Q: The target is a cyclic nucleotide-binding domain-containing protein from Alphaproteobacteria.

Target sequence: MDDAAAILGRADFFMICDDEQRRMLGFASDRRHVEADEVIYKAGTVPEGAYVLIEGTLKARNEGVEAGKPYALSEPGSVVSTMALILDKPRPVTITAVTDCELLFVPRTAFLKLVRQYPELAQKAAQRIERELNGYLGALDPLRRKMKSR

Starting binder: MSLEEILRPIVIRALKEFFGPDDEDISEEELKKLVSSPEFQKYGLKVADSSNSGKDHEMLGLIKDAFQ

A model of the two together, with the target as the first chain:
Amino acid sequence: MDDAAAILGRADFFMICDDEQRRMLGFASDRRHVEADEVIYKAGTVPEGAYVLIEGTLKARNEGVEAGKPYALSEPGSVVSTMALILDKPRPVTITAVTDCELLFVPRTAFLKLVRQYPELAQKAAQRIERELNGYLGALDPLRRKMKSR
Amino acid sequence: MSLEEILRPIVIRALKEFFGPDDEDISEEELKKLVSSPEFQKYGLKVADSSNSGKDHEMLGLIKDAFQ
């Protein structure tokens, strides 16, 4: 049975943390079992943290004005939602279990407390998000050319 | 400075580089209009929907959050 720190070490986003930081965050985190078809997070609410997939399959779908195609998450260590650790705002995503799942719930307050304690972690998180943002914007380059030609 | 406060300038800088790398005078108001346009939203969502991880949907959301 993997402990919470080991689970966080396999979660892509939490690779910004060192072993001690993941251990501290793991103490604040809760393992949860959910059954197939259970709604884990309803769009329009303010999440109190993120979920890390330990086992099973989740389905996520953005709703409302940000509606898009559903996407599945079945890779252990998948994080839903990284922004729920940082932003205290309603998120547009509904998350439902497709199978029975084991999850690790990581509270936002615990992550932000860790960031306050380790300022270098704030920089690493920001740099990680900047790389992902630039990657996404790069994929929009055809739109940029079209909008500039106007 | 909170992590959220650090992220907003990063988002604004990335958008300035994306829309006008040679135009450092593009205003936040102009950026807000561009990212709020139906053209940007529809294409941005189309690109995000081609992803299997949801990370691009989060980046689109982060862009929108920067102006709220």

A: All structures and binding outcomes here come from computation rather than measurement.

Q: What do F19E and D56S do to the starting binder?

A: The design ranks worse, so both mutations are dropped. The binder's Phe19, in helix 1, rests against the target's Met147, whereas glutamate only grazes Arg144 and Lys148. Binder Leu34 also loses Met147, suggesting that a hydrophobic cluster loosens. Ser56, in helix 4, keeps the aspartate's contact with target Tyr136.

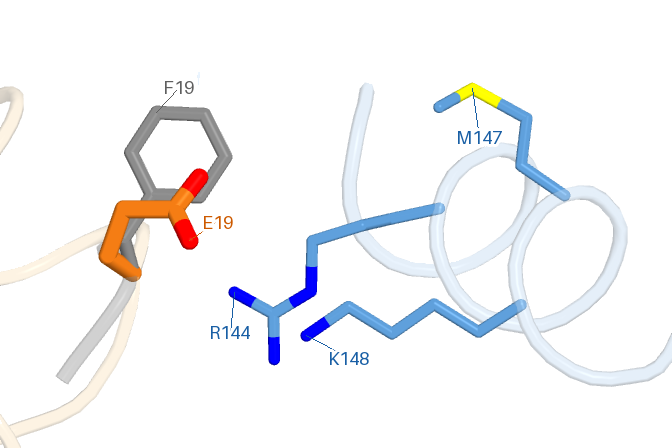
F19E is shown beside target Arg144, Met147 and Lys148, with the old side chain gray, the new one orange and target residues blue. The close-ups each come from a single predicted structure, whose polar contacts are dashed; only those that persist from model to model count as bonds in the text.

Q: What about L45M with G61Q?

A: This ranks better and becomes the best design so far. In binder helix 3, Met45 keeps leucine's contact with target Gly68 and also reaches Asn62. In helix 4, Gly61 has no steady partner, but glutamine lies against the target's Arg91 and Pro92. Both flexible side chains plausibly cover more of the target's loop-rich surface, though their contributions cannot be separated.

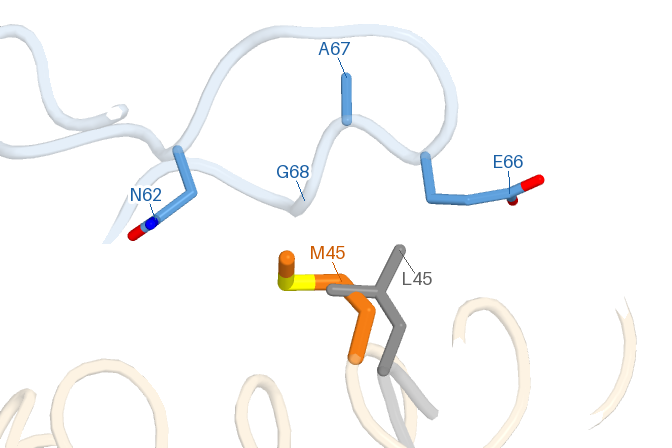
L45M is shown with target Asn62, Glu66, Ala67 and Gly68.

Q: Building on that, how do P9K, L34K, N52G and S53N fare?

A: They rank better, and all four are carried into the best design so far. Binder position 9 has no steady target contact either way, and Lys34, in helix 2, meets target Met147 as leucine does. Loop positions 52 and 53 still only brush the target strand around Tyr71 and Leu73. The contacts don't explain the gain, although removing a helical proline and giving a loop glycine's freedom might help the binder fold.

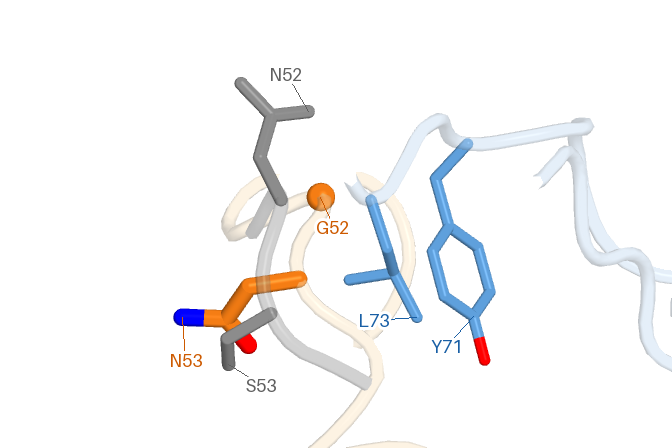
N52G and S53N appear beside target Tyr71 and Leu73.

Q: And E17I with F19Y, in helix 1?

A: The ranking is about the same, so neither is kept. Binder Ile17 gives up glutamate's faint contact with target Arg144. Tyr19 trades phenylalanine's contact with Met147 for a backbone hydrogen bond involving target Lys148, so the Met147 contact appears replaceable.

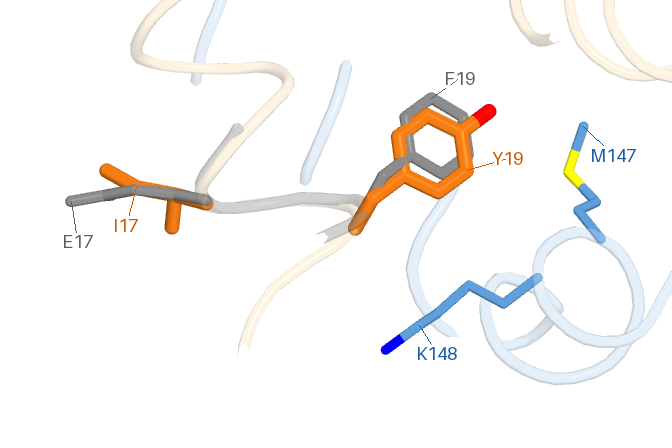
F19Y and E17I are drawn with target Met147 and Lys148.

Q: What happens with I10M, D56A, H57N and I63H?

A: That design ranks far worse and is discarded. In helix 1, binder Met10 shifts from target Ala126 to Ile129 while keeping Glu130. In helix 4, Ala56 still touches target Tyr136, while Asn57 hydrogen-bonds to Asn62 but loses histidine's contact with Tyr71. His63 puts a polar ring against the target's Leu133, Tyr136 and Leu137. That hydrophobic patch may suit isoleucine better, but no mutation is isolated.

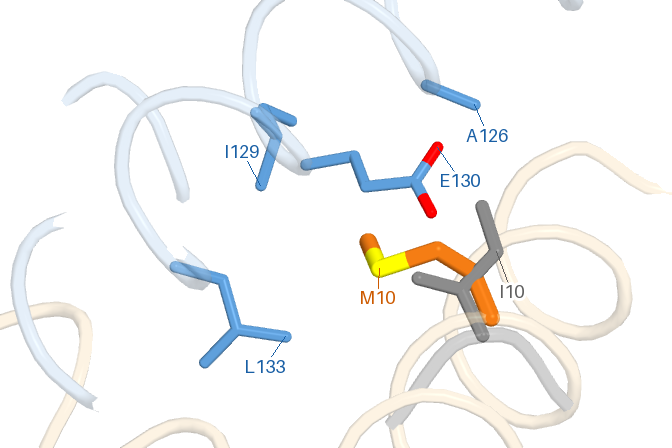
I10M is shown among target Ala126, Ile129, Glu130 and Leu133.

Q: How about L3V, F18H, D56K and L60A?

A: They rank worse and are not kept. In helix 1, binder Leu3 nestles against target Ile86 and Val115, whereas the shorter valine hardly reaches the surface. His18 retains only Leu137 of phenylalanine's partners, losing Leu140 and Arg144. Binder Lys56 and Ala60 both still meet target Tyr136. Reduced hydrophobic coverage may contribute, with the blame unresolved.

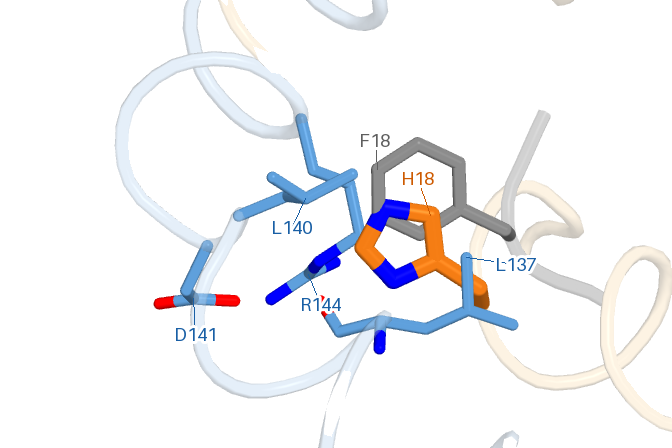
F18H is drawn with target Leu137, Leu140, Asp141 and Arg144.

Q: What comes of R13L and Q61N?

A: The ranking barely moves, and the best design so far stands. Binder Leu13, in helix 1, forfeits arginine's salt bridge to target Glu130. Asn61 stays against target Pro92 and adds a hydrogen bond to Asn62. Either these changes offset each other or neither matters much.

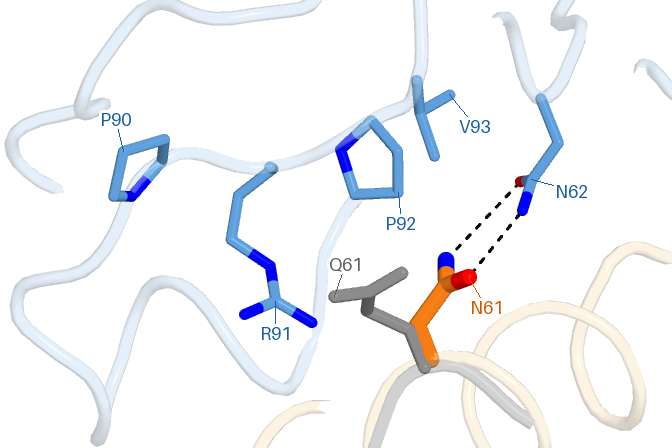
Q61N appears with target Asn62, Pro90, Arg91, Pro92 and Val93.

Q: And L15E, V47R, N53A and M59N together?

A: This ranks far worse and is dropped. The prediction offers no reliable placement of the binder, so only the old contacts can guide us. Binder Leu15 covers target Leu137, Val47 covers Tyr136 and Leu140, and Met59 spans Ile129, Glu132, Leu133 and Tyr136, while Asn53 is peripheral. Making three hydrophobic positions polar or charged probably undermines the center of the interface.

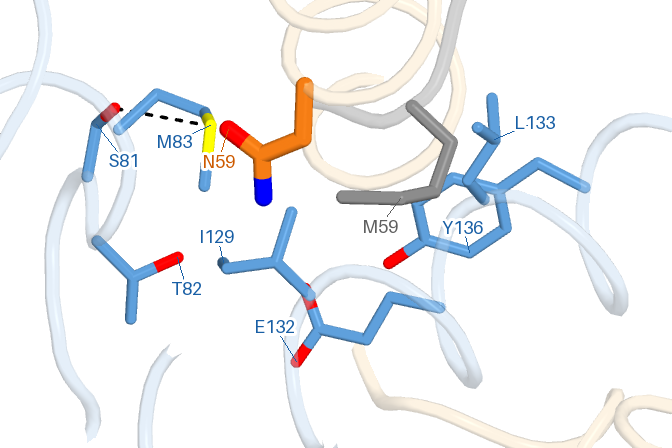
M59N is shown with target Ser81, Thr82, Met83, Ile129, Glu132, Leu133 and Tyr136.

Q: What do I6M, L7A, L15M and E39D bring?

A: They rank about level and are left out. Binder Leu7 sits against target Ile86, Ala126 and Ile129, while alanine merely skims Ile129. Neighboring Met6 gains target Ala122, perhaps compensating, and Met15 preserves the hydrophobic contact with Leu137. In helix 3, the shorter Asp39 loses glutamate's salt bridges to target Lys146 and Arg150.

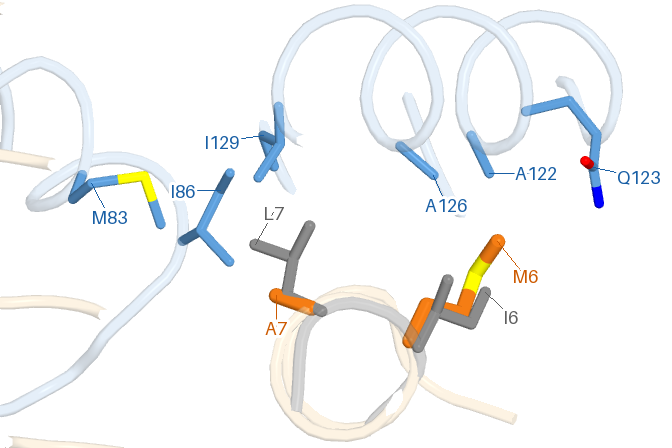
L7A and I6M are drawn with target Met83, Ile86, Ala122, Gln123, Ala126 and Ile129.

Q: How does K34R with E39P compare?

A: It ranks much the same, so nothing is adopted. Binder Arg34 lies against target Met147 as lysine does. Pro39 loses both salt bridges and most of the contact with target Leu143, suggesting that these charge pairs add little.

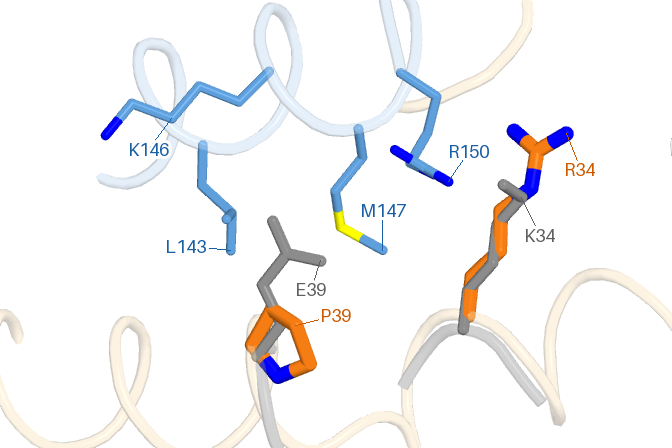
E39P and K34R appear with target Leu143, Lys146, Met147 and Arg150.

Q: What about L7E and V47W?

A: The pair ranks far worse and is discarded. Binder Glu7 keeps target Ile129 but loses Ile86 and Ala126, placing a charge in a hydrophobic spot. Trp47, in helix 3, adds target Ala139 to valine's Tyr136 and Leu140. Since the design with alanine at 7 holds its rank, the buried charge or the tryptophan's bulk seems a likelier cause than lost contact alone.

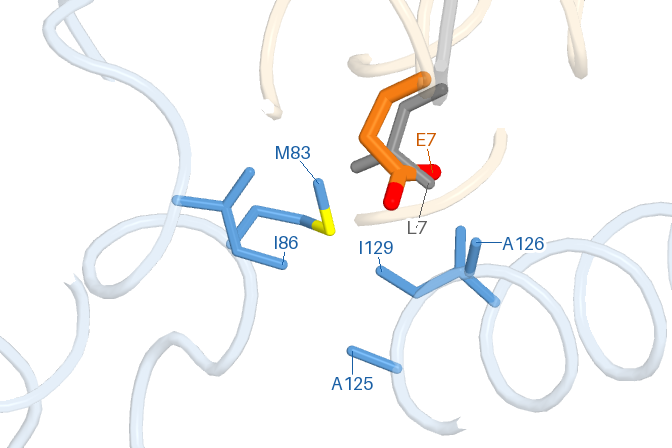
L7E is shown with target Met83, Ile86, Ala125, Ala126 and Ile129.

Q: And E39R with K55R?

A: There is no real change in rank, and neither is kept. Binder Arg39 gives up the salt bridges but lies along target Leu143 and Met147, so even charge reversal seems tolerated. In helix 4, Arg55 mirrors lysine, pairing with target Asp12 while sitting near the like-charged Arg128.

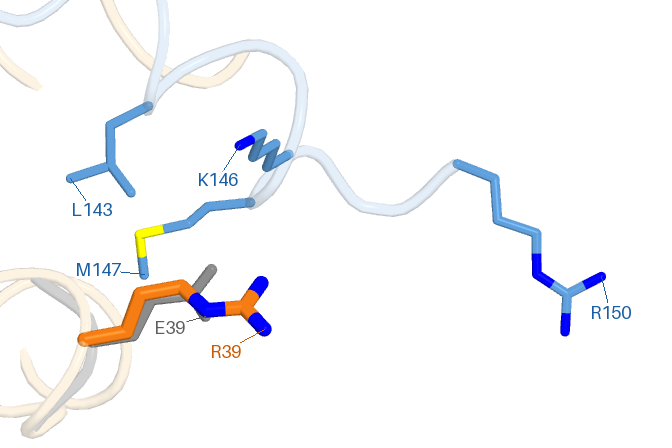
E39R is drawn beside target Leu143, Lys146, Met147 and Arg150.

Q: How do A14R, L31I, Q41L and L62F do?

A: They rank about the same, leaving the best design so far unchanged. Binder Arg14 keeps alanine's contact with target Leu133 and hydrogen-bonds to Asn134. Phe62 settles against target Met83 and Ile129, which leucine only grazes, but binder Met59 loses Ile129, perhaps cancelling the benefit. Binder Leu41 meets target Glu66 as glutamine does, and position 31 still lacks a steady partner.

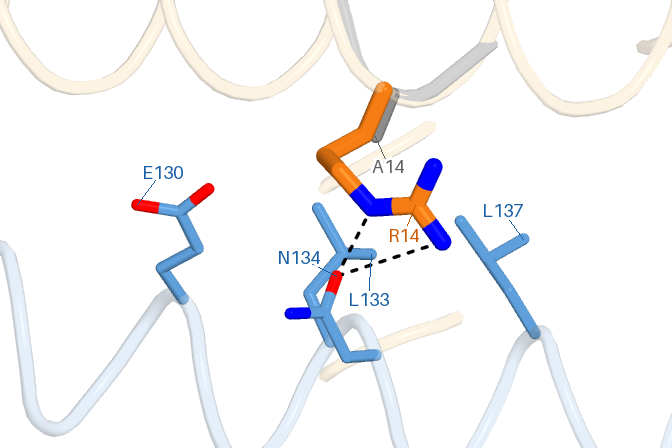
A14R appears with target Glu130, Leu133, Asn134 and Leu137.

Q: What follows from E4S, R13M, F18K and P21S?

A: Again the rank holds roughly steady, and none is kept. Binder Ser4 and Met13 lose salt bridges to target Lys89 and Glu130, respectively, and Ser21 loses proline's faint contact with Lys148. Binder Lys18 gives up target Leu140 and Arg144 but lies against Leu137 and hydrogen-bonds to its backbone. An aromatic ring at 18 therefore appears optional.

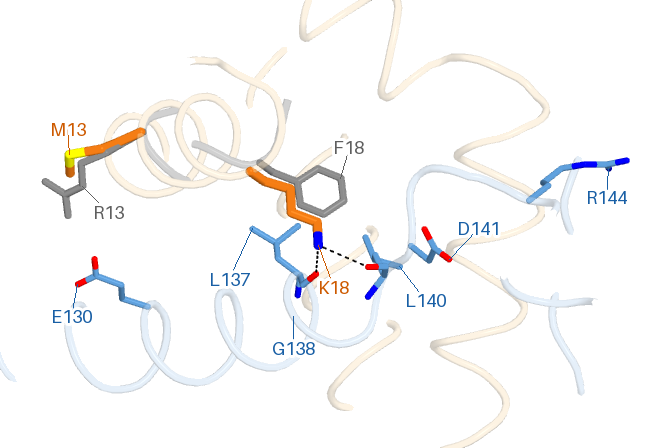
F18K and R13M are shown with target Glu130, Leu137, Gly138, Leu140, Asp141 and Arg144.

Q: And L3V, E4D, E39R and Q61L?

A: This design ranks worse and is dropped. Binder Val3 keeps target Ile86 but loses Val115, and Asp4 loses the Lys89 salt bridge. Arg39 touches target Leu143 without salt bridges, while Leu61 meets Arg91 as well as Pro92. Both designs containing Val3 rank worse, hinting that leucine's reach matters, though valine is never tested alone.

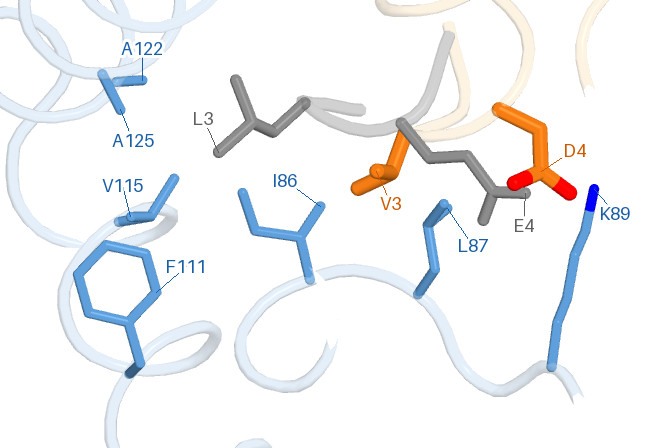
L3V and E4D are drawn with target Ile86, Leu87, Lys89, Phe111, Val115, Ala122 and Ala125.

Q: What do E17K and K34L change?

A: The design ranks about level and is not adopted. Binder Lys17 loses glutamate's slight contact with target Arg144, and the restored Leu34 touches Met147 just as lysine does. This suggests that Lys34 is not the main source of the earlier gain.

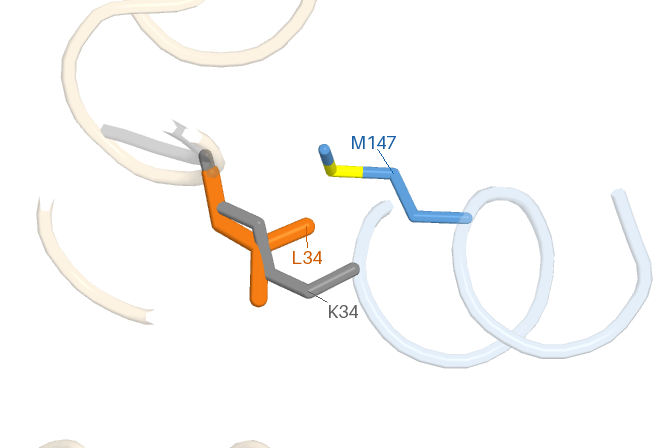
K34L is shown beside target Met147.

Q: How about P38Q and E39M, in helix 3?

A: They leave the ranking essentially unchanged and are not kept. Like proline, binder Gln38 only skims target Glu66. Met39 exchanges the salt bridges for contact with target Met147 while keeping Leu143, further evidence of a permissive position.

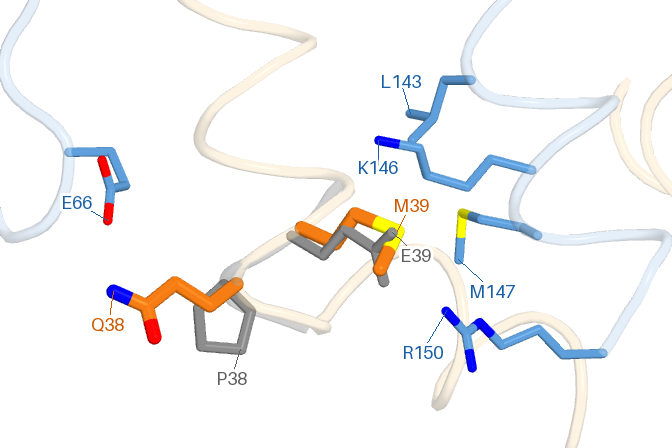
E39M and P38Q appear with target Glu66, Leu143, Lys146, Met147 and Arg150.

Q: What happens with L7Y, Y43M, D49W and N53L?

A: They rank far worse and are discarded. Binder Tyr7 keeps leucine's partners, Met43 still covers target Leu140 and Leu143, and Leu53 remains peripheral. In helix 3, Trp49 abandons aspartate's contact with target Gly68 and hydrogen bond to the Lys69 backbone, moving to Asn62, Glu66, Ala67 and Tyr71. Binder Met45 loses Gly68 and His57 loses Tyr71, so tryptophan may crowd its neighbors, though the other mutations could contribute.

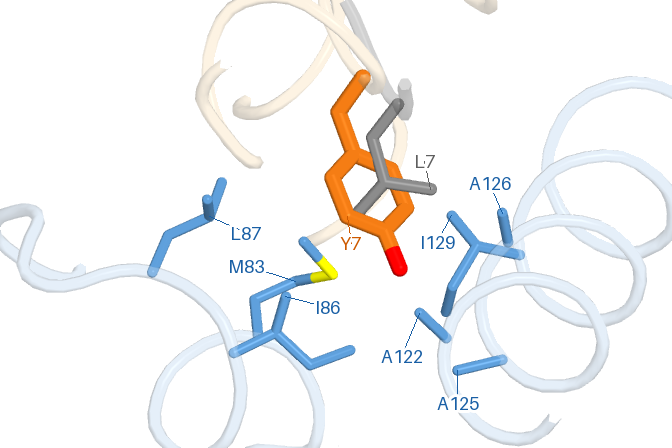
L7Y is drawn with target Met83, Ile86, Leu87, Ala122, Ala125, Ala126 and Ile129.

Q: Which design is best overall?

A: The one carrying P9K, L34K, L45M, N52G, S53N and G61Q ranks far better than the start, with a confidently predicted interface.

Its sequence is: MSLEEILRKIVIRALKEFFGPDDEDISEEELKKKVSSPEFQKYGMKVADSSGNGKDHEMLQLIKDAFQ

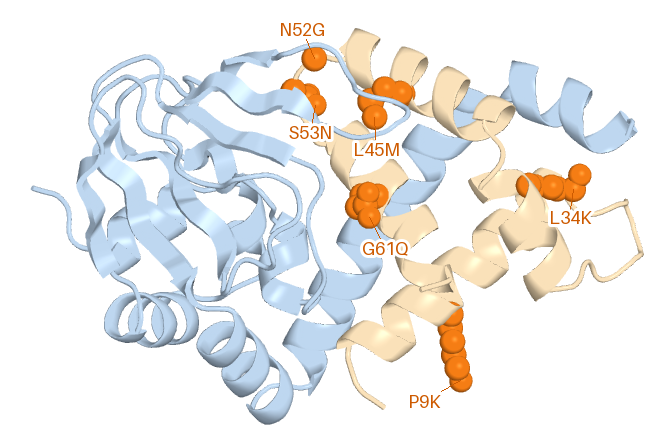
The final complex shows the target in pale blue, the binder in pale orange and the side chains that differ from the start as orange spheres.

Q: What does this target want from a binder?

A: The predictions favor hydrophobic coverage of the target's helical surface at Ile129, Leu133, Tyr136, Leu137 and Leu140, supplied by binder Leu15, Val47, Met59 and Ile63, with Leu3 and Leu7 covering Ile86. Beside the target's loops, they favor flexible Met45 and Gln61, along with the hydrogen-bonding Asp49. Aromatic Phe19 or Tyr19 suits the end near target Met147, while binder positions 13, 17, 34 and 39 accept varied side chains.

Most evidence comes from combined mutations, but the predictions argue against charged or polar residues in the hydrophobic center, bulky rings at binder positions 7, 47 and 49, shortening Leu3 and replacing Asp56. Peripheral salt bridges appear to add little to predicted binding.